An arginine stands at the center of this site, in a loop between a helix bearing two phenylalanines and a strand that begins with a leucine and an isoleucine. It belongs to our target, a bacterial toxin of the BrnT family, and our binder is a 121-residue nanobody. Every structure and binding effect here is computed, and nothing is measured.

The target: MNFDWDESKNSINRDKHGVSFEDAQEAFFDPHRLIRADTLHSNTEPRFFCYGMVADRVLTVRFNLHDGSIRIFGAAWWWKGAWEYENR

The starting nanobody: EVQLVESGGGLVQPGGSLRLSCAASGRTDSIYAMGWFRQAPGKGRELVASIIWSNGRTYYPDSVEGRFTISRDNAKRMVYLQMNSLRAEDTAVYYCAAITILGTFRNADYWGQGTQVTVSS

Structure prediction before any mutation:
């Protein structure tokens, strides 16, 4: 299983949220991670959230699956994701 | 569909060692991660080791850290659990589990039947 992303989106995400998609991969390796479907934005293609521990904080990672790869298109320290993770 | 079969359980004295094996078959290309759980009588199941299939990254809870080692052989589609310095508290049925990229170990997609490990003097 490989990760990919648009590098321009990665750069924007780092500037806006202080986290790179390289670092966001770590959320997937958390054995306690949670995966949730994004039902509001999955009409044309399935989108998902991963809530996982990165650097002692819960990171929310937005991704879809494309050609057997995990495509990351957003990552942020979203308080609702931390709540979901802790109240799992 | 993925099938998981454990082996290697048995009776061992405290301080002893056992090596568990888990053979995966079927659509194993969908496996993202594998792990070992244990369940003692009257208790809930507990994750004791996990490994990410693609990069070999491992996790252990404190209760087994330094004593248990998970490993994989991707070519043979095997996962192993080396258990050293066994204690009576390690007595349990041990289960192999696998998740796909969208799965979690809390609700793993695939489970084996389990193998009994008994640590008794």
């Amino acid at each position: 299983m490989n990760f990919d992303w648009d590098e321009s989106k990665n750069s924007i995400n780092r500037d806006k949220h202080g986290v790179s998609f390289e670092d966001a991969q770590e959320a997937f390796f958390d054995p306690h991670r949670l995966i949730r479907a994004d039902t509001l934005h999955s009409n044309t293609e399935p989108r998902f959230f991963c809530y996982g521990m990165v650097a002692d904080r819960v990171l929310t990672v937005r991704f879809n699956l494309h050609d057997g790869s995990i495509r990351i298109f957003g990552a942020a320290w979203w308080w609702k994701g931390a709540w979901e993770y802790e109240n799992r | 569909e993925v099938q998981l079969v454990e082996s290697g359980g048995g009776l061992v004295q405290p301080g002893g060692s056992l090596r568990l094996s888990c053979a995966a078959s079927g659509r194993t290309d969908s496996i993202y991660a594998m792990g070992w759980f244990r369940q003692a009588p009257g208790k809930g199941r507990e994750l004791v080791a996990s490994i990410i299939w693609s990069n070999g990254r491992t996790y252990y809870p404190d209760s087994v850290e330094g004593r248990f080692t998970i490993s994989r052989d991707n070519a043979k589609r095997m996962v192993y659990l080396q258990m050293n310095s066994l204690r009576a508290e390690d007595t349990a049925v041990y289960y192999c589990a696998a998740i796909t990229i969208l799965g979690t170990f809390r609700n793993a997609d695939y489970w084996g039947q389990g193998t009994q490990v008994t640590v008794s003097s």

Residues are numbered sequentially along each chain, without an antibody numbering scheme. The nanobody meets the target through its three binding loops, CDR1, CDR2 and CDR3, and each variant adds one mutation to the best design so far.

Q: What does S54->R do in CDR2?

A: Computed binding goes down. The small serine only grazes the target's M1, and with arginine the complex has no reliable model. A long, charged side chain may be hard to fit at this edge. We keep the starting design.

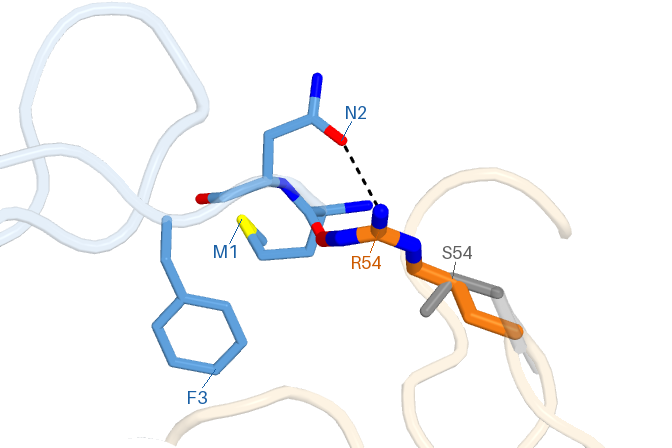
S54->R near target M1, N2 and F3, with the old side chain in gray, the new one in orange and the target's residues in blue. Each close-up shows one of several predicted models, with close polar atoms joined by dashes; the description keeps to bonds found in a majority of the models.

Q: How about Y32->I in CDR1?

A: The calculation disfavors it. The tyrosine donates a hydrogen bond to the backbone of target F28 and lies against target R33. Isoleucine has neither hydroxyl nor ring, which may be why the variant finds no convincing placement.

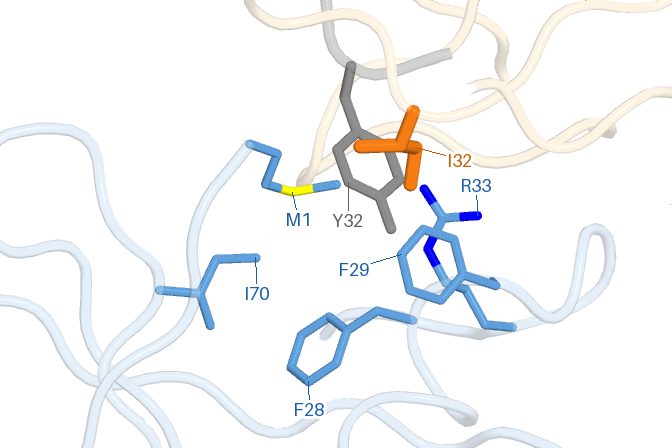
Y32->I among target F28, F29 and R33.

Q: What happens with R57->K in CDR2?

A: It is predicted to weaken binding. The arginine forms a salt bridge with target E26 and rests against target F29, while the lysine variant has no dependable model. Lysine keeps the charge, so arginine's reach and flat tip probably matter too.

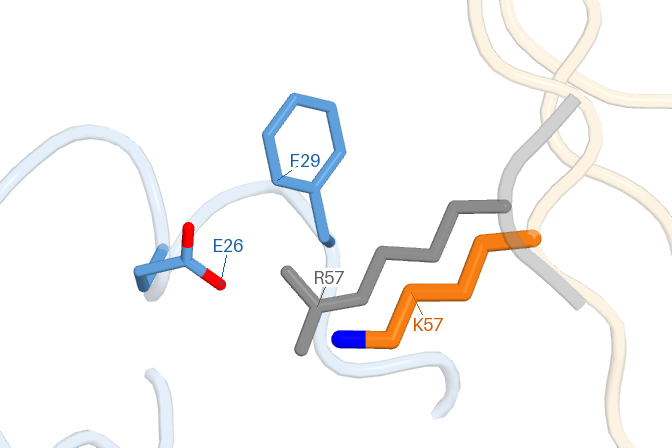
R57->K beside target E26 and F29.

Q: And Y32->L?

A: Computed binding drops. Leucine is hydrophobic, but cannot copy tyrosine's hydrogen bond to target F28 or offer a flat face to R33. As with isoleucine, the nanobody's position becomes uncertain, so the starting design stays.

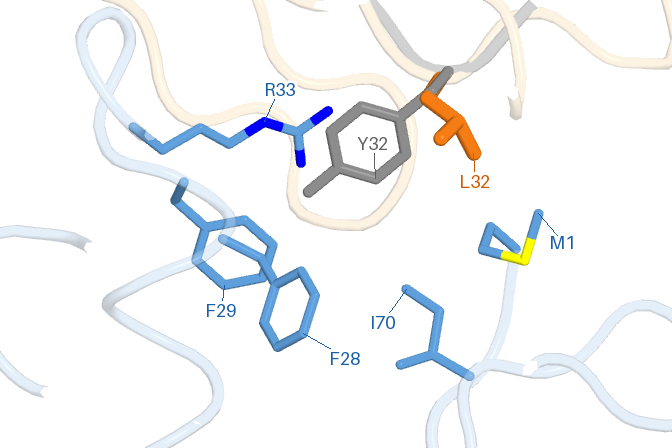
Y32->L, overlaid on the earlier design's pose, with target F28, F29 and R33.

Q: What about Y32->F?

A: Computed binding goes up sharply. Removing the hydroxyl gives up the hydrogen bond, but the ring keeps its contact with target R33 and now nestles against target F28 and F29. The ring, then, seems to be what the aliphatic variants lack, and it may sit better among the phenylalanines without a polar tip. This becomes the best design so far.

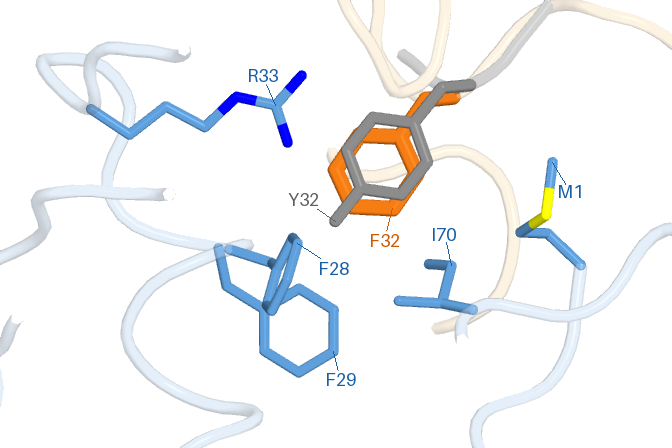
Y32->F among target F28, F29 and R33.

Q: What does T104->N do in CDR3?

A: Predicted binding is essentially unchanged. Threonine touches target L34, whereas asparagine finds no lasting partner, and the nanobody's Y59 also loses its hydrogen bond and packing with target H32. The contacts do not explain why these losses cost so little. We keep threonine.

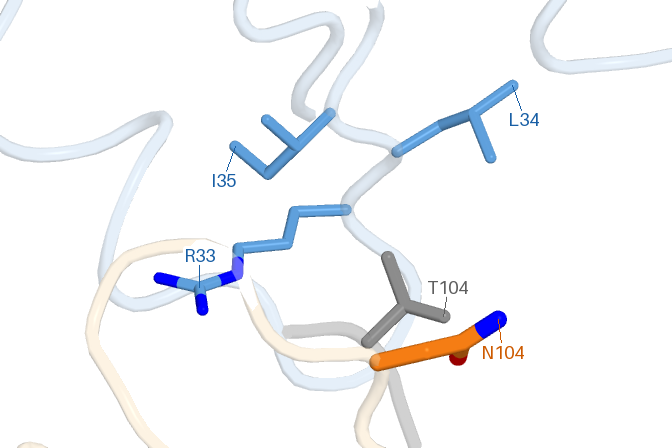
T104->N near target R33, L34 and I35.

Q: How does L102->G fare, in the same loop?

A: It is strongly disfavored by the calculation. Leucine fills a hydrophobic patch made of target F48, F63 and L65. Glycine removes that side chain and makes the loop more flexible, and no trustworthy complex emerges. L102 looks like an anchor, and it stays.

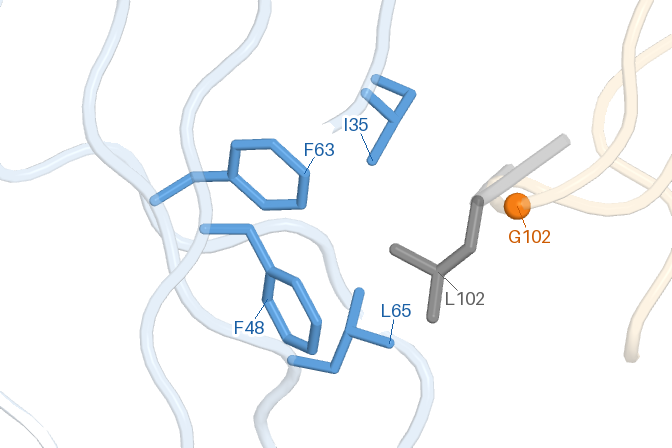
L102->G facing target F48, F63 and L65.

Q: What about R57->T?

A: Computed binding falls steeply, and the model cannot place the nanobody with any certainty. Threonine is short and neutral, so it cannot replace the salt bridge to target E26 and probably covers little of F29. Arginine remains.

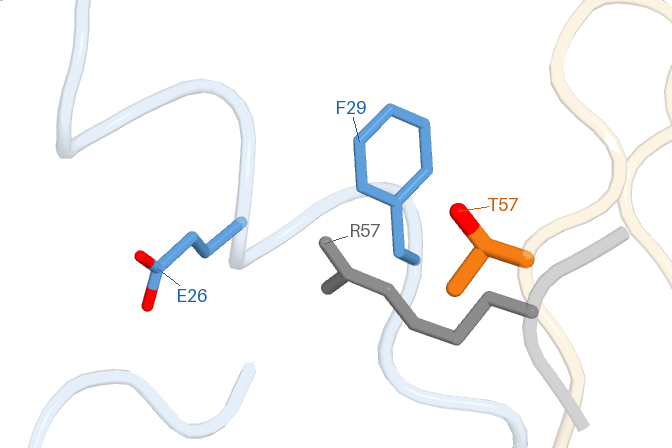
R57->T beside target E26 and F29.

Q: What happens with I101->V in CDR3?

A: It is predicted to strengthen binding. Valine is one carbon smaller, yet it touches the same target residues, M1, F28, L65 and I70, and keeps the backbone hydrogen bond to R33. Elsewhere, the nanobody's F32 gains target F3 and I70, and its F105 gains R33, while its Y59 lets go of H32. The smaller side chain may let the loops settle differently. We carry V101 forward alongside F32.

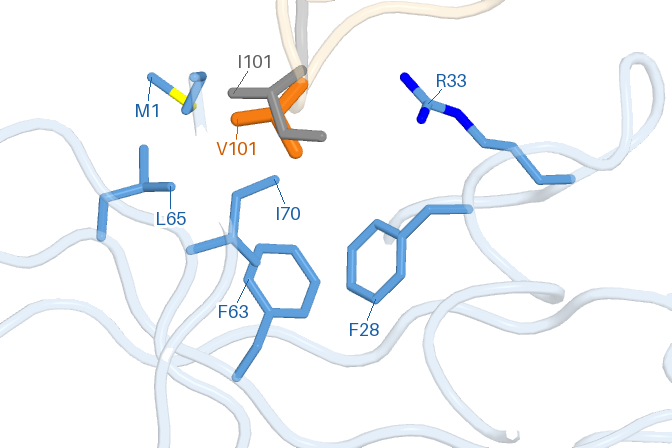
I101->V among target M1, F28, R33, L65 and I70.

Q: And A108->P, later in CDR3?

A: The calculation favors it. Neither alanine nor proline has a persistent contact with the target, so the effect is presumably indirect: proline restricts the backbone and may steady the loop. The nanobody's Y59 regains target H32 and its T104 meets target L34, while the contacts just gained by F32 and F105 disappear. P108 joins the best design so far.

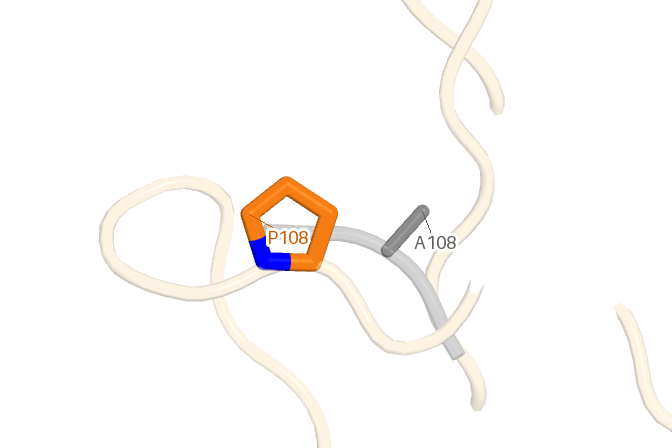
A108->P, with no target residue close enough to be drawn.

Q: What does Y59->G do in CDR2?

A: Computed binding goes down. Tyrosine lies against target P31 and H32 and hydrogen-bonds to the histidine, while glycine holds on to neither. Since the H32 contacts vanish in other variants without a net penalty, the cost may come from losing the ring's cover of P31 or from loosening the backbone. Y59 stays.

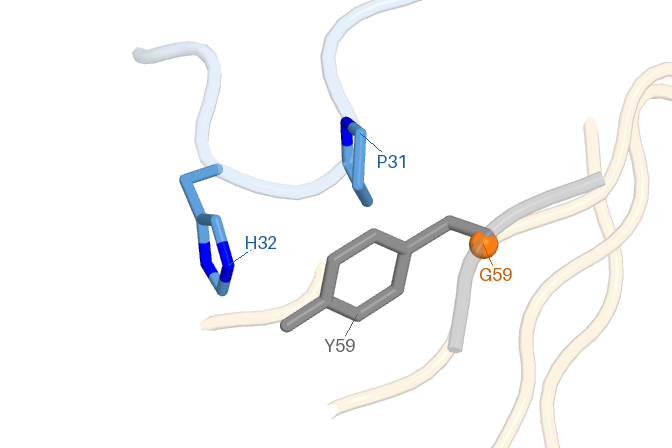
Y59->G beside target P31 and H32.

Q: What about V101->I, now that P108 is present?

A: The calculation sees little difference. Both side chains touch target M1, L65 and I70, with the same backbone hydrogen bond to R33. Valine's earlier predicted advantage therefore seems to depend on the rest of the loop. We stay with valine.

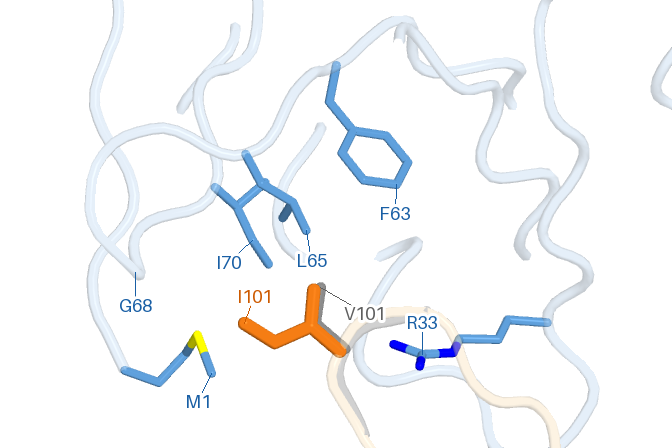
V101->I among target M1, R33, L65 and I70.

Q: How does F32->K fare?

A: It is predicted to weaken binding greatly. The ring that contacts target F28, F29 and R33 gives way to a flexible, charged chain, and the complex has no credible model. A positive charge is probably unwelcome between two phenylalanines and an arginine, so F32 remains.

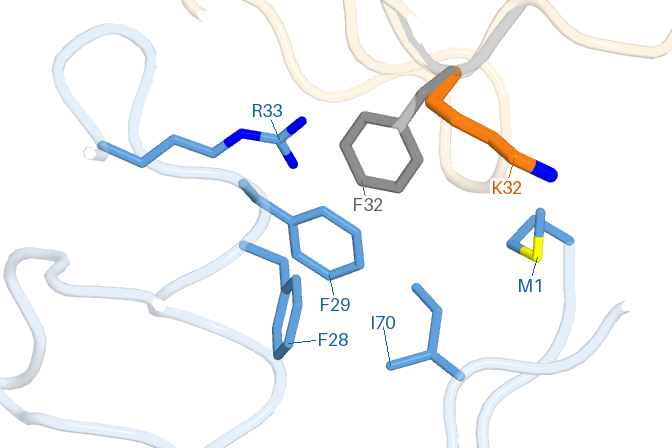
F32->K, overlaid on the earlier design's pose, with target F28, F29 and R33.

Q: What happens with I52->R in CDR2?

A: Computed binding takes a large fall. Both isoleucine and arginine lie against target F29, so the contacts alone do not explain it. One possibility is that arginine brings a charge into a hydrophobic spot where it loses water and gains no partner. We keep isoleucine.

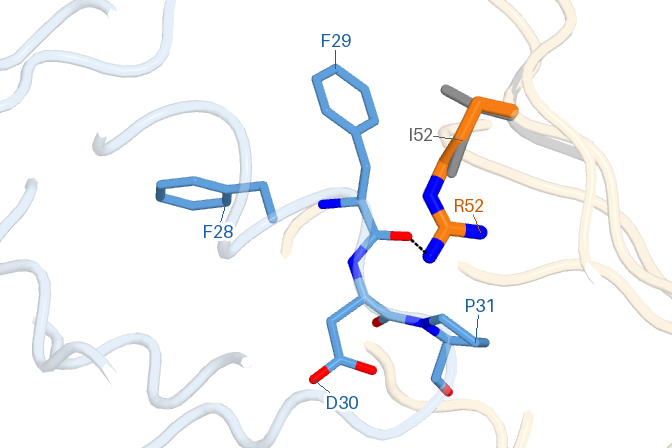
I52->R near target F28, F29, D30 and P31.

Q: And V101->Y?

A: The calculation disfavors it. Tyrosine keeps target M1 and the backbone bond to R33, but loses L65 and I70, and the nanobody's T104 leaves target L34 and I35. New hydrogen bonds form from T104 to the target backbone at R33, and from the nanobody's R106 to that at H32 and Y85, without making up the difference. The ring is probably too large for valine's niche, and V101 stays.

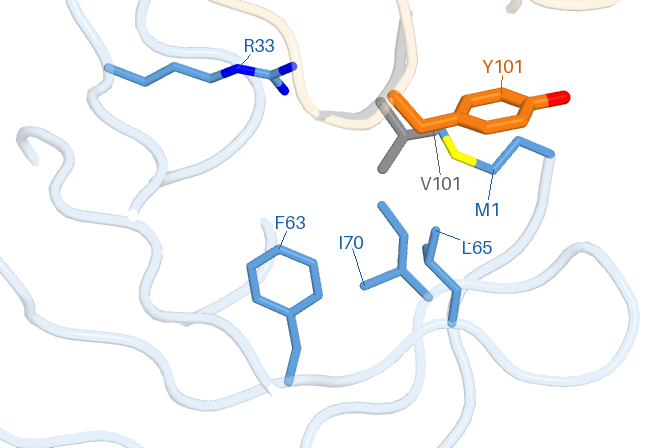
V101->Y among target M1, R33, L65 and I70.

Q: What does T104->I do?

A: Computed binding drops sharply. Threonine now touches both L34 and I35 on the target, so isoleucine might seem a natural match, yet the variant has no reliable placement. Because asparagine is tolerated in an earlier background, this position may need a compact, polar side chain more than extra hydrophobic surface. Threonine stays.

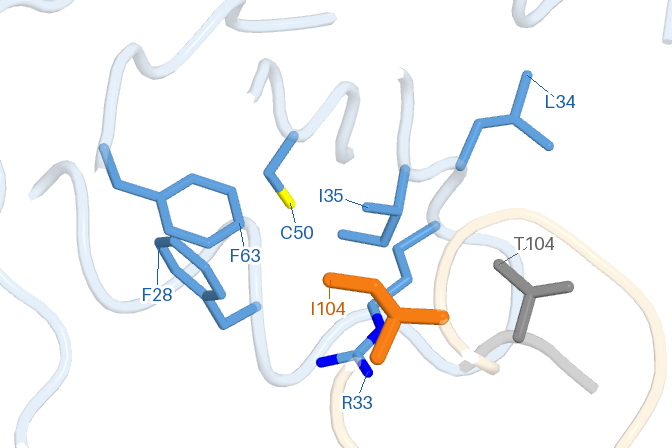
T104->I, overlaid on the earlier design's pose, with target R33, L34 and I35.

Q: How about R57->P?

A: It is predicted to weaken binding. Proline loses the salt bridge to target E26 and only brushes F29. The nanobody's T104 also loses target I35, although its R106 gains hydrogen bonds to the target backbone at H32 and Y85. Like lysine and threonine, proline apparently cannot do both of arginine's jobs, so we keep R57.

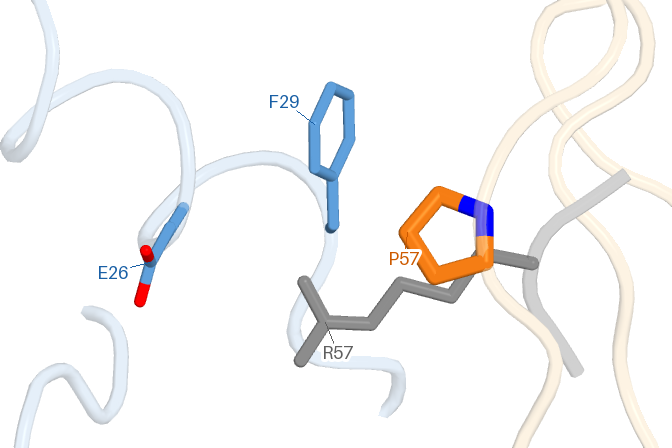
R57->P beside target E26 and F29.

Q: What happens with T104->K?

A: Computed binding goes down. Lysine gives up threonine's contacts with target L34 and I35 and forms no stable ones of its own. The nanobody's Y59 loses target H32 and its R106 stops leaning on R88, while its F32 gains I70 and its F105 gains R33. A long, positive side chain may fit poorly near the target's arginines, and T104 remains.

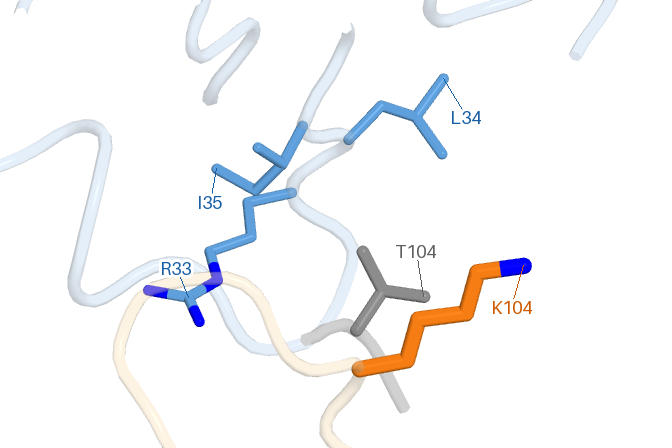
T104->K near target R33, L34 and I35.

The best design overall carries Y32->F, I101->V and A108->P. Its computed binding is far stronger than that of the starting nanobody, and its interface is modelled with confidence.

The final sequence: EVQLVESGGGLVQPGGSLRLSCAASGRTDSIFAMGWFRQAPGKGRELVASIIWSNGRTYYPDSVEGRFTISRDNAKRMVYLQMNSLRAEDTAVYYCAAITVLGTFRNPDYWGQGTQVTVSS

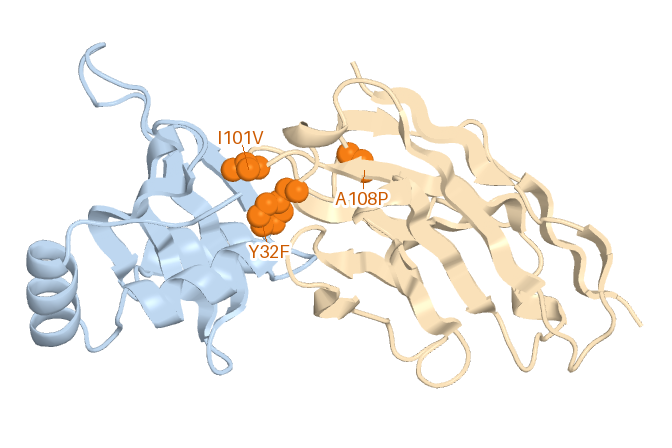
The whole final complex, with the target in pale blue, the nanobody in pale orange and the side chains that differ from the start as orange spheres.

So what does this target want? The predictions favor hydrophobic side chains of the right shape around its R33, which hydrogen-bonds to the nanobody backbone at 100, 101 and 103. They favor phenylalanine at nanobody position 32 against target F28, F29 and R33, leucine at 102 against F48, F63 and L65, and valine or isoleucine at 101 against M1, L65 and I70.

In CDR2, the calculation prefers isoleucine at 52 on target F29, arginine at 57 to reach both E26 and F29, and tyrosine at 59 over P31 and H32. In CDR3, it prefers a compact polar residue such as threonine at 104, beside target L34 and I35, and proline at 108, away from the interface.

The predictions argue against new positive charges at 32, 52, 54 and 104, aliphatic side chains at 32, extra bulk at 101 and 104, glycine at 59 or 102, and replacing R57, even with lysine.